A binder for this site had to cover exposed hydrophobic side chains while accommodating the charges around them. The target, a polymerase nucleotidyl transferase domain-containing protein from Methylobacteriaceae, presented tryptophan, alanine, valine and leucine on helical surfaces, among acidic residues and arginines. Burying nonpolar surface is generally favorable, whereas stripping water from a charge is costly unless a partner replaces it.

The target sequence: MTTPASVAELVPATAEYPALKTLLEWIEAVYVLEDVLLFGSRAKGSADPDNDWDILVVLPDNADERLLDPLLGYETQRGSGVYADVLCSLKSEFLSDLTVANSRTRDIAGHAVCVFSR

The starting binder, a 123-residue nanobody: QLQLVETGGGLVKPGGSLRLSCVVSGFPVSIPWMAWVRQAPGKELEWVSSILSIVDLIYYEDSVKGRFTISTDNAKNTLYLQMSSLKPEDTAVYYCARAKPDGITDVNYFDHWGQGTQVTVSS

Computed backbone of the complex, before any changes:
């Protein structure tokens, strides 16, 4: 398997989500990142208006490990106008986990859409 | 509108201390990377320190490490630079800025700037 230039090559691009505007601006202000993926019910098109947004931020492999702290994701979404679960992963860990049967990453990649890419 | 306003500059003797403040309007100081930058007379802009306060991720330029402390007060939406053991070479206009994550130590990646406050270290 050739290594993709970005994770965005593995998932479809999507239309803009106006509700995410502030959250995406804040994610871009906090993280040195490569891609932002939307997954879960919102990506599958099955969500009702009350569902949380499921977000995965893909970081370059040289990112400072403190950017992986779940507190950063929680605080970044708080007050952004949506309720979001903001997860992050290093690019190499994302790609490695795709090779693991039944991994969370493999499930995400099966339905995620790219909402931002550098 | 986004606004950054520095205060606290002045004249101080070598070995002295000074605290700079930067009051931020238009965004929460705790969300983005924030930075201090200085420009000595006749010199280029020099990055001093950067902070991502949520996870307490802090960087300093080597010549100020151990003497300067960057911090925030999120309730006041204010960024601080506590300077100690000041030297004549610390004389500069000090700016606060918001840094893009792609270049938190590179002034070319800073997208919003204050007007600056003068610090003069002289006997």
């Amino acid at each position: 398997m050739t290594t993709p230039a970005s994770v965005a090559e593995l998932v479809p691009a999507t239309a803009e989500y106006p509700a995410l505007k502030t959250l995406l601006e804040w994610i871009e202000a906090v993280y040195v990142l490569e891609d932002v993926l939307l997954f879960g019910s919102r990506a599958k098109g099955s969500a009702d208006p009350d569902n949380d947004w499921d977000i995965l931020v893909v970081l370059p492999d040289n990112a400072d490990e403190r950017l992986l702290d779940p507190l950063l994701g929680y605080e970044t979404q708080r007050g952004s106008g949506v309720y979001a679960d903001v997860l992050c992963s290093l690019k190499s860990e994302f790609l490695s986990d795709l090779t693991v049967a039944n991994s969370r990453t493999r499930d995400i990649a099966g339905h995620a859409v790219c909402v931002f890419s550098r | 509108q986004l606004q950054l306003v520095e205060t606290g500059g002045g004249l101080v003797k070598p070995g002295g201390s000074l605290r700079l403040s930067c009051v931020v309007s238009g965004f929460p100081v705790s969300i983005p990377w924030m930075a201090w930058v200085r420009q000595a007379p006749g010199k280029e802009l020099e990055w001093v320190s950067s902070i991502l306060s949520i996870v307490d991720l802090i960087y300093y330029e080597d010549s100020v490490k151990g003497r300067f402390t960057i911090s925030t007060d999120n309730a006041k939406n204010t960024l601080y630079l506590q300077m100690s053991s000041l030297k004549p070479e610390d004389t500069a206009v000090y700016y606060c800025a918001r840094a893009k994550p792609d270049g938190i130590t590179d002034v070319n990646y800073f997208d919003h700037w204050g007007q600056g406050t003068q610090v003069t270290v002289s006997s």

All structures and changes in binding described here were computed, and none was confirmed by measurement. Residues are numbered sequentially along each chain, not by an antibody scheme.

In the starting model, the binder's CDR1 loop laid P28 and I31 against target W26, and its W33 hydrogen-bonded to the backbone of target V30. In CDR2, L52, I54 and V55 gathered around target L72, while D56, L57 and Y59 met the area of target D64 and R66. In CDR3, P101 rested on target A29 through V32, and D102 formed a salt bridge with target R118. A script chose the edits, and each candidate was built on and compared with the best design so far, called the reference.

Under I54→Q/P101→W/D102→S, predicted binding to the target was far worse. The candidate could not be placed reliably on the target, so its contacts were unknown. The edits put a polar amide where binder I54 had met target L72 and E75, replaced a compact proline with a bulky ring, and removed the charge paired with target R118. Any of these could have mattered.

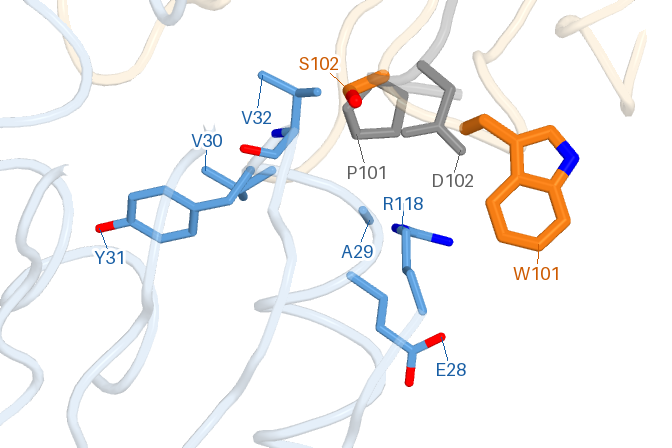
P101→W and D102→S overlaid on the earlier pose near target A29, Y31, V32 and R118, with old side chains gray, new ones orange and target residues blue. Here and below, any dashes link polar atoms that lie close in one sampled model; the description keeps to bonds found in a majority of the models.

I'd call D56→R/P101→A about neutral for predicted binding, and the starting design remained the reference. Binder position 56 kept its hydrogen bond to target R66 despite the charge reversal, plausibly because the bond used the binder's backbone. Binder A101 retained only target Y31 from the stretch that proline had covered. With the edits combined, a loss from one could have been hidden by the other.

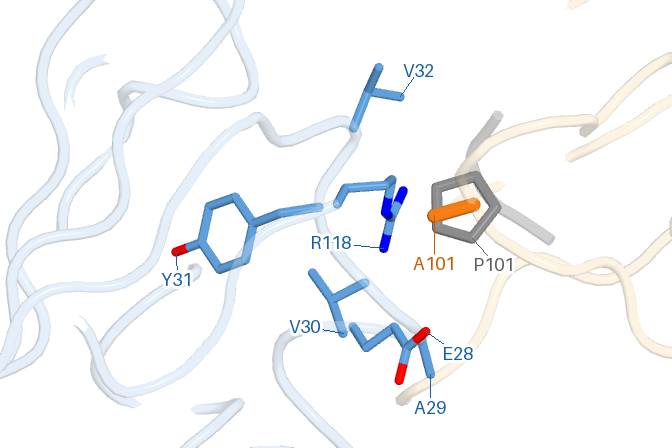
P101→A beside target E28 through V32 and R118.

L52→S was likely beneficial for binding relative to the reference, according to the prediction, and was carried forward. Binder L52 had leaned on target V30 and L72, whereas serine made no lasting contact. Nearby, binder I54 gained target V30 and T76, although binder V55 lost target L72. The smaller residue may have let I54 settle against the helices, which shows why an edit's neighbors deserve as much attention as the edited residue.

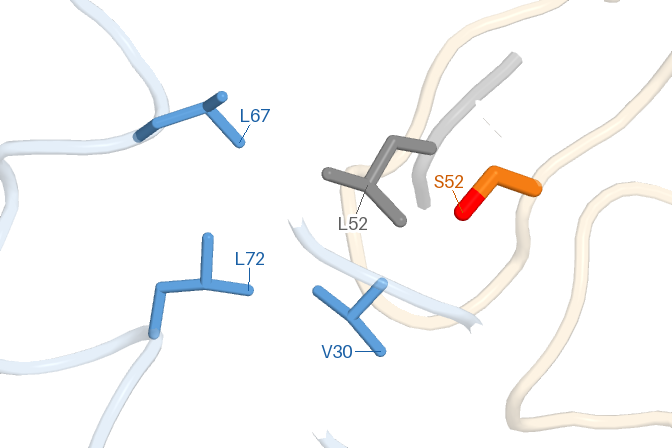
L52→S near target V30, L67 and L72.

With P28→T/D102→N/I104→P, modelled binding was far worse, and no dependable complex emerged. In the reference, binder P28 lay against target W26, D102 now only grazed target V32 and R118, and binder I104 had no stable partner. Proline rings often sit well on aromatic faces, so losing that pairing was one possible cause, but the three edits could not be separated.

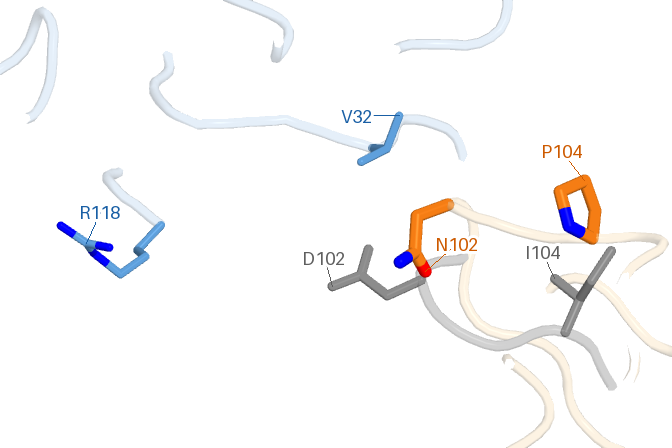
D102→N and I104→P with target V32 and R118.

I'd call P101→A, made alone, a loser for predicted binding. The binder's proline had fitted against target A29, V30, Y31 and V32, while alanine merely brushed that stretch. A regained backbone hydrogen bond from binder D56 to target R66 did not compensate. Proline probably supplied both surface and loop stiffness. The earlier neutral result had come with binder R56 and L52 present, so the cost of alanine seemed to depend on context.

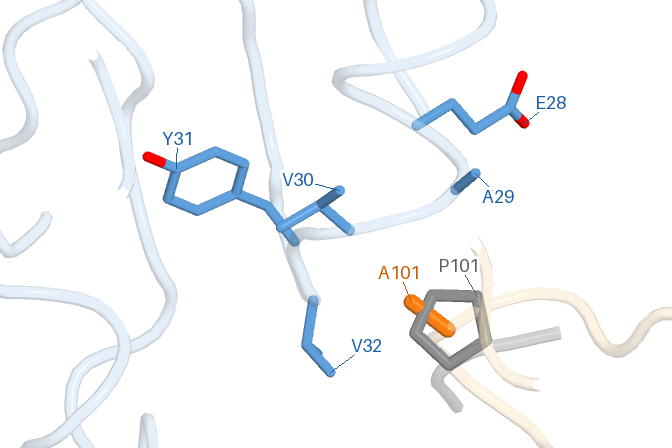
P101→A against target E28, A29, V30, Y31 and V32.

Relative to the reference, P28→V/I54→V/D102→I was predicted to be highly detrimental to binding. The model found no convincing placement. Binder I54 had reached target V30, L72, E75 and T76, and valine, one carbon shorter, might not have spanned them. However, the candidate also gave up the proline at target W26 and the acid near target R118, so the shortening could not take the blame alone.

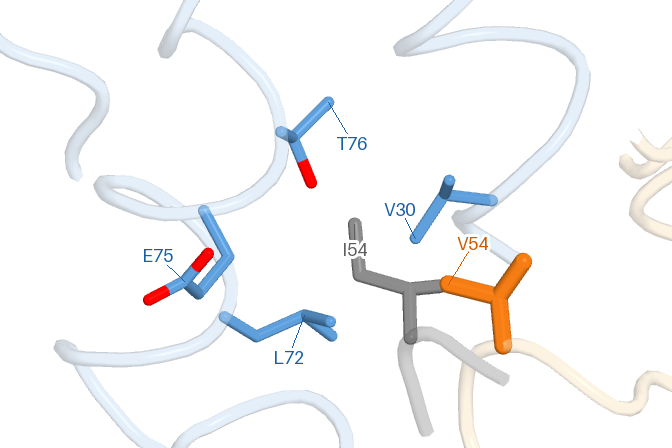
I54→V among target V30, L72, E75 and T76.

Under L57→R/D102→F, computed binding was worse. Binder R57 lay along target R66, as leucine had, and added a salt bridge to target D64, but it also brought its positive charge close to that arginine. Binder F102 rested against target R118 with no charge to offer it. Repulsion or the missing acid may have outweighed the gains, since the value of a new salt bridge depends on its surroundings.

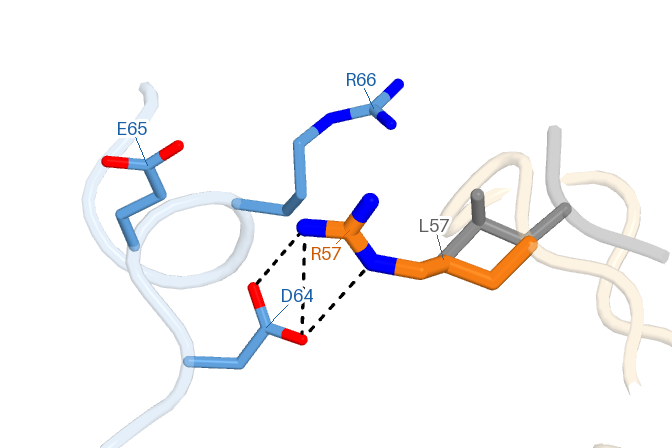
L57→R near target D64, E65 and R66.

I'd call I31→W/L57→A a heavy loser for predicted binding. The candidate's position on the target was too uncertain to interpret. Previously, binder I31 had contacted target W26, and binder L57 had contacted target R66. Tryptophan might have crowded the first site, or alanine left the second uncovered.

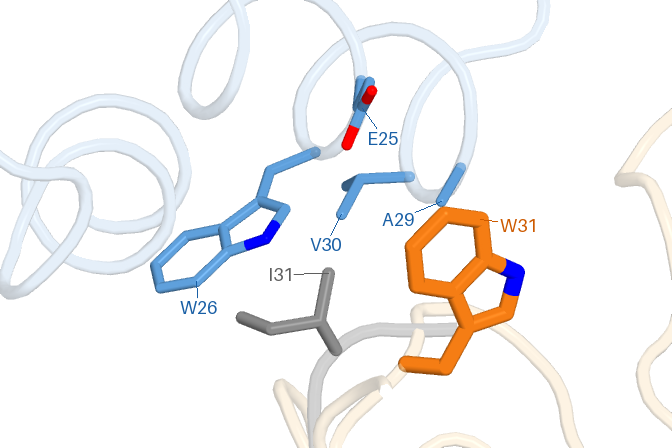
I31→W overlaid on the earlier pose, with target E25, W26, A29 and V30.

S30→E/P32→I/S52→L was likely very detrimental to binding, as modelled against the reference. Binder S30 had lacked a stable contact, and glutamate there approached the like charge of target E75. Binder I32 lost proline's faint touch on target A29. The restored binder L52 met target L72 again, and some starting contacts returned, but binder I54 lost target V30 and L72, and binder P28 left target W26. This fitted the idea that L52 competed with I54, without isolating it.

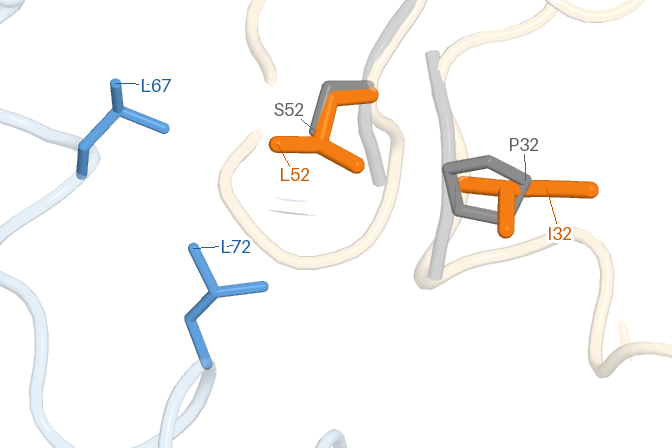
S52→L and P32→I with target L67 and L72, the old binder overlaid on the new pose.

Under P28→L/L57→G/P101→A, binding was expected to be far worse. The binder shifted, its L28 only skimming target W26 and its G57 holding nothing. Binder A101 kept target Y31 and V32 and made a backbone hydrogen bond with target E28. Binder I31 gained target V30, L72 and E75, while binder I54 lost target V30, E75 and T76. The new contacts apparently made a poor substitute for the old arrangement.

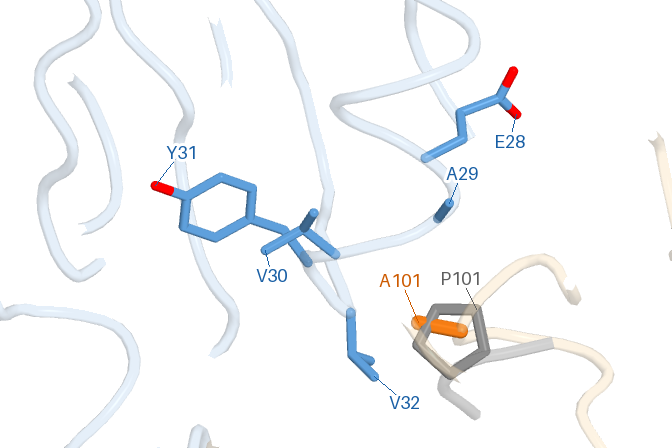
P101→A alongside target E28 through V32.

I'd call P28→T/S30→D a loser by a wide margin for modelled binding. No trustworthy pose was available to explain it. Threonine removed the binder's proline ring from beside target W26, and aspartate added negative charge near a largely acidic surface. Both were plausible liabilities.

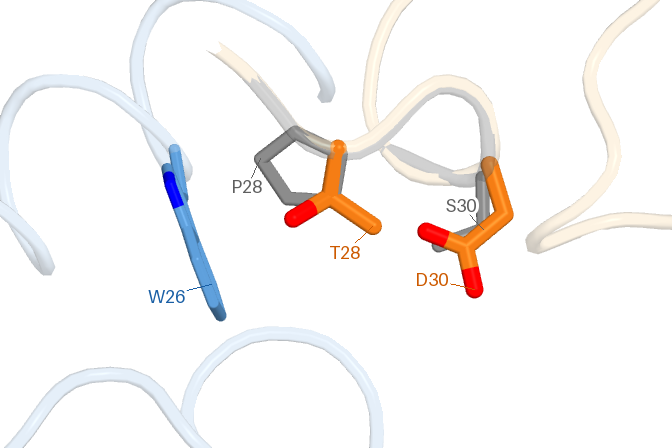
P28→T and S30→D overlaid on the earlier pose beside target W26.

P28→T/V55→G was predicted to be strongly detrimental to binding relative to the reference. Again the complex was unresolved. Binder V55 had lain against target R66, and glycine would both remove that side chain and loosen the loop. The recurring losses with binder P28 replaced suggested that its contact with target W26 mattered, though other edits had always accompanied it.

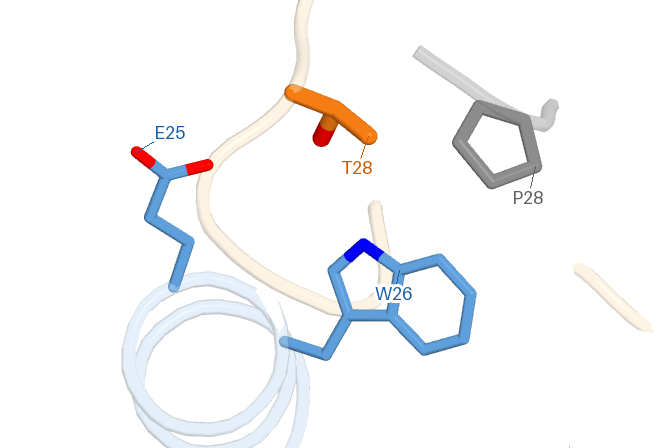
P28→T overlaid on the earlier pose near target E25 and W26.

With W33→L/D102→G, predicted binding was far worse, and the binder found no reliable position. In the reference, binder W33 had only light contact with target A29, as did binder D102 with target V32 and R118, so the contacts did not explain so large a loss. The tryptophan may have supported the binder's own loops, or glycine may have made CDR3 too flexible.

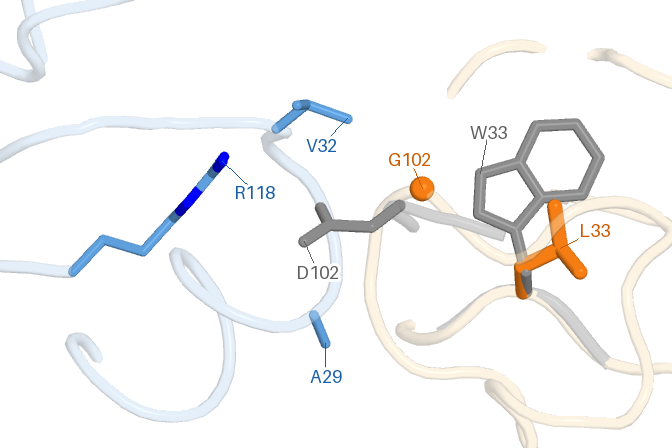
D102→G and W33→L overlaid on the earlier pose, with target A29, V32 and R118.

I'd call S30→L a severe loser for computed binding. Where the binder's serine had no regular partner, leucine just reached target E75. Binder I54 lost target T76, while binder F27 gained target A29 and binder V55 gained target L72. These modest changes did not account for the size of the effect. Together with the glutamate and aspartate candidates, the result suggested that this position suited a small, uncharged residue.

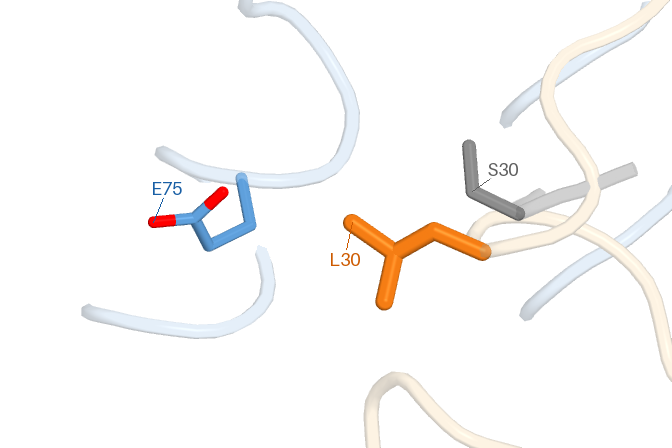
S30→L near target E75.

I54→H was likely, on the prediction, highly detrimental to binding compared with the reference. The binder's histidine still contacted target V30, L72 and E75, and it even hydrogen-bonded to target T76, so the contacts alone gave little warning. A flat, polar ring probably fitted the valine and leucine surface less well than branched isoleucine, and a hydrogen bond need not repay the cost of taking that ring out of water.

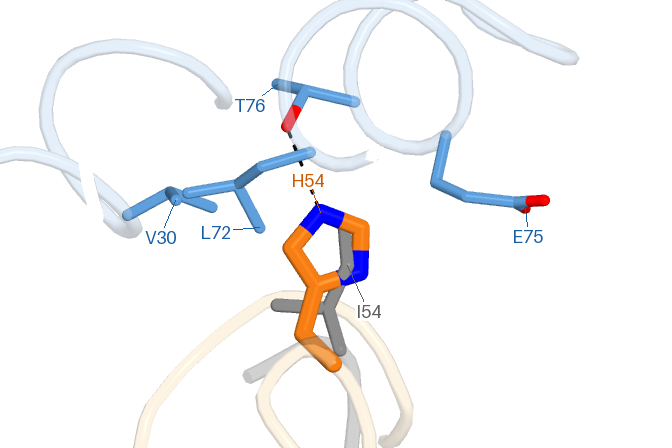
I54→H among target V30, L72, E75 and T76.

Under P32→F/K100→R, predicted binding was better, and both edits joined S52 in the reference. Binder P32 had scarcely reached target A29, whereas phenylalanine lay against target E25, W26 and A29. Binder D56 also recovered its backbone hydrogen bond to target R66. Binder position 100 had no persistent contact before or after. Aromatic coverage of the helix was therefore the more natural explanation, although neither edit was tested alone.

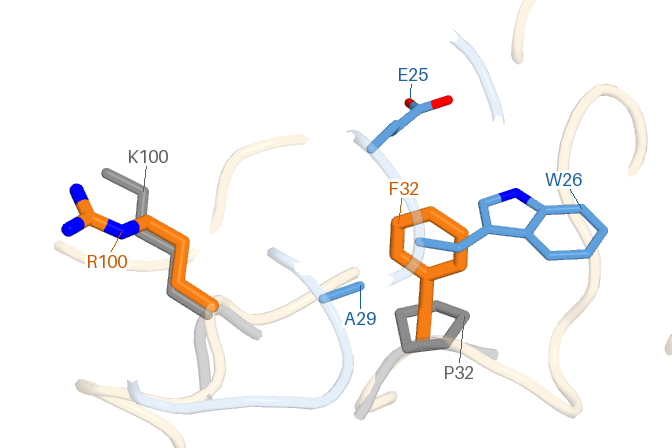
P32→F and K100→R with target E25, W26 and A29.

I'd call D56→G/D102→E/I104→P a winner for predicted binding, and all three edits were kept. In the reference, binder D102 had touched target V32 and formed a salt bridge with target R118, and glutamate retained only the bridge. Binder G56 lost the backbone hydrogen bond to target R66, and binder position 104 still had no steady partner. The contacts did not explain the gain. A longer acid might have paired more comfortably, or proline might have steadied CDR3.

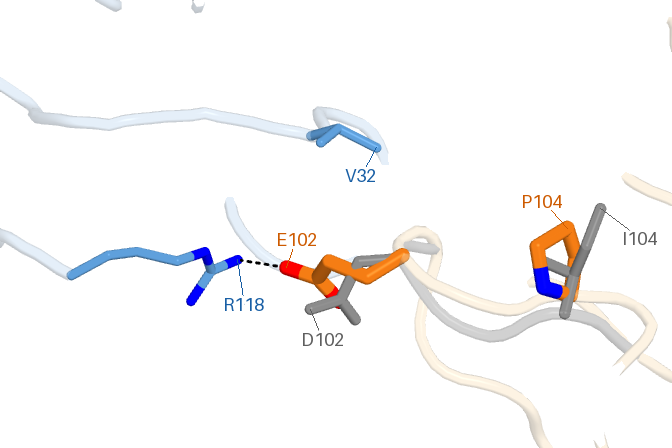
D102→E and I104→P with target V32 and R118.

That candidate was the best overall, with predicted binding far better than the start and a confidently modelled interface. It carried P32→F/L52→S/D56→G/K100→R/D102→E/I104→P.

Its sequence: QLQLVETGGGLVKPGGSLRLSCVVSGFPVSIFWMAWVRQAPGKELEWVSSISSIVGLIYYEDSVKGRFTISTDNAKNTLYLQMSSLKPEDTAVYYCARARPEGPTDVNYFDHWGQGTQVTVSS

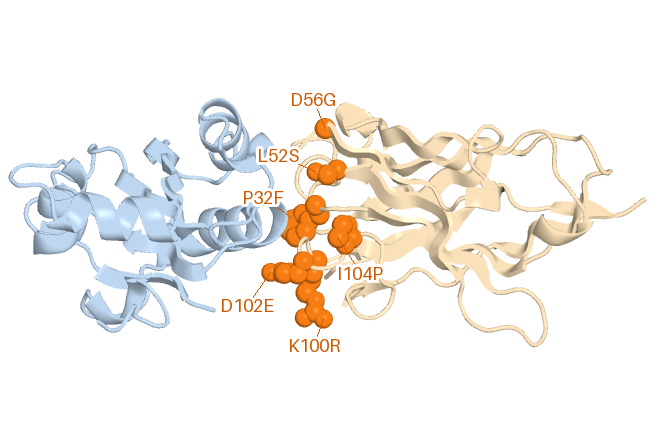
The whole final complex, with the target pale blue, the binder pale orange and side chains that differ from the start shown as orange spheres.

The predictions favored a binder that covered the target's helices with well-fitted nonpolar side chains. Single edits gave the clearest evidence: isoleucine at binder position 54 against target V30, L72, E75 and T76, a small serine at binder 52 beside it, and proline at binder 101 against target A29 and Y31. Combined edits gave more tentative support to binder P28, I31 and an aromatic F32 around target W26, to binder V55 and L57 along target R66, and to an acid at binder 102 facing target R118.

The predictions disfavored polar replacements for binder I54, bulky or acidic replacements for S30, and combinations that removed P28 or W33. An added hydrogen bond or salt bridge did not by itself improve modelled binding when it came with a polar ring on the hydrophobic patch or a like charge next door.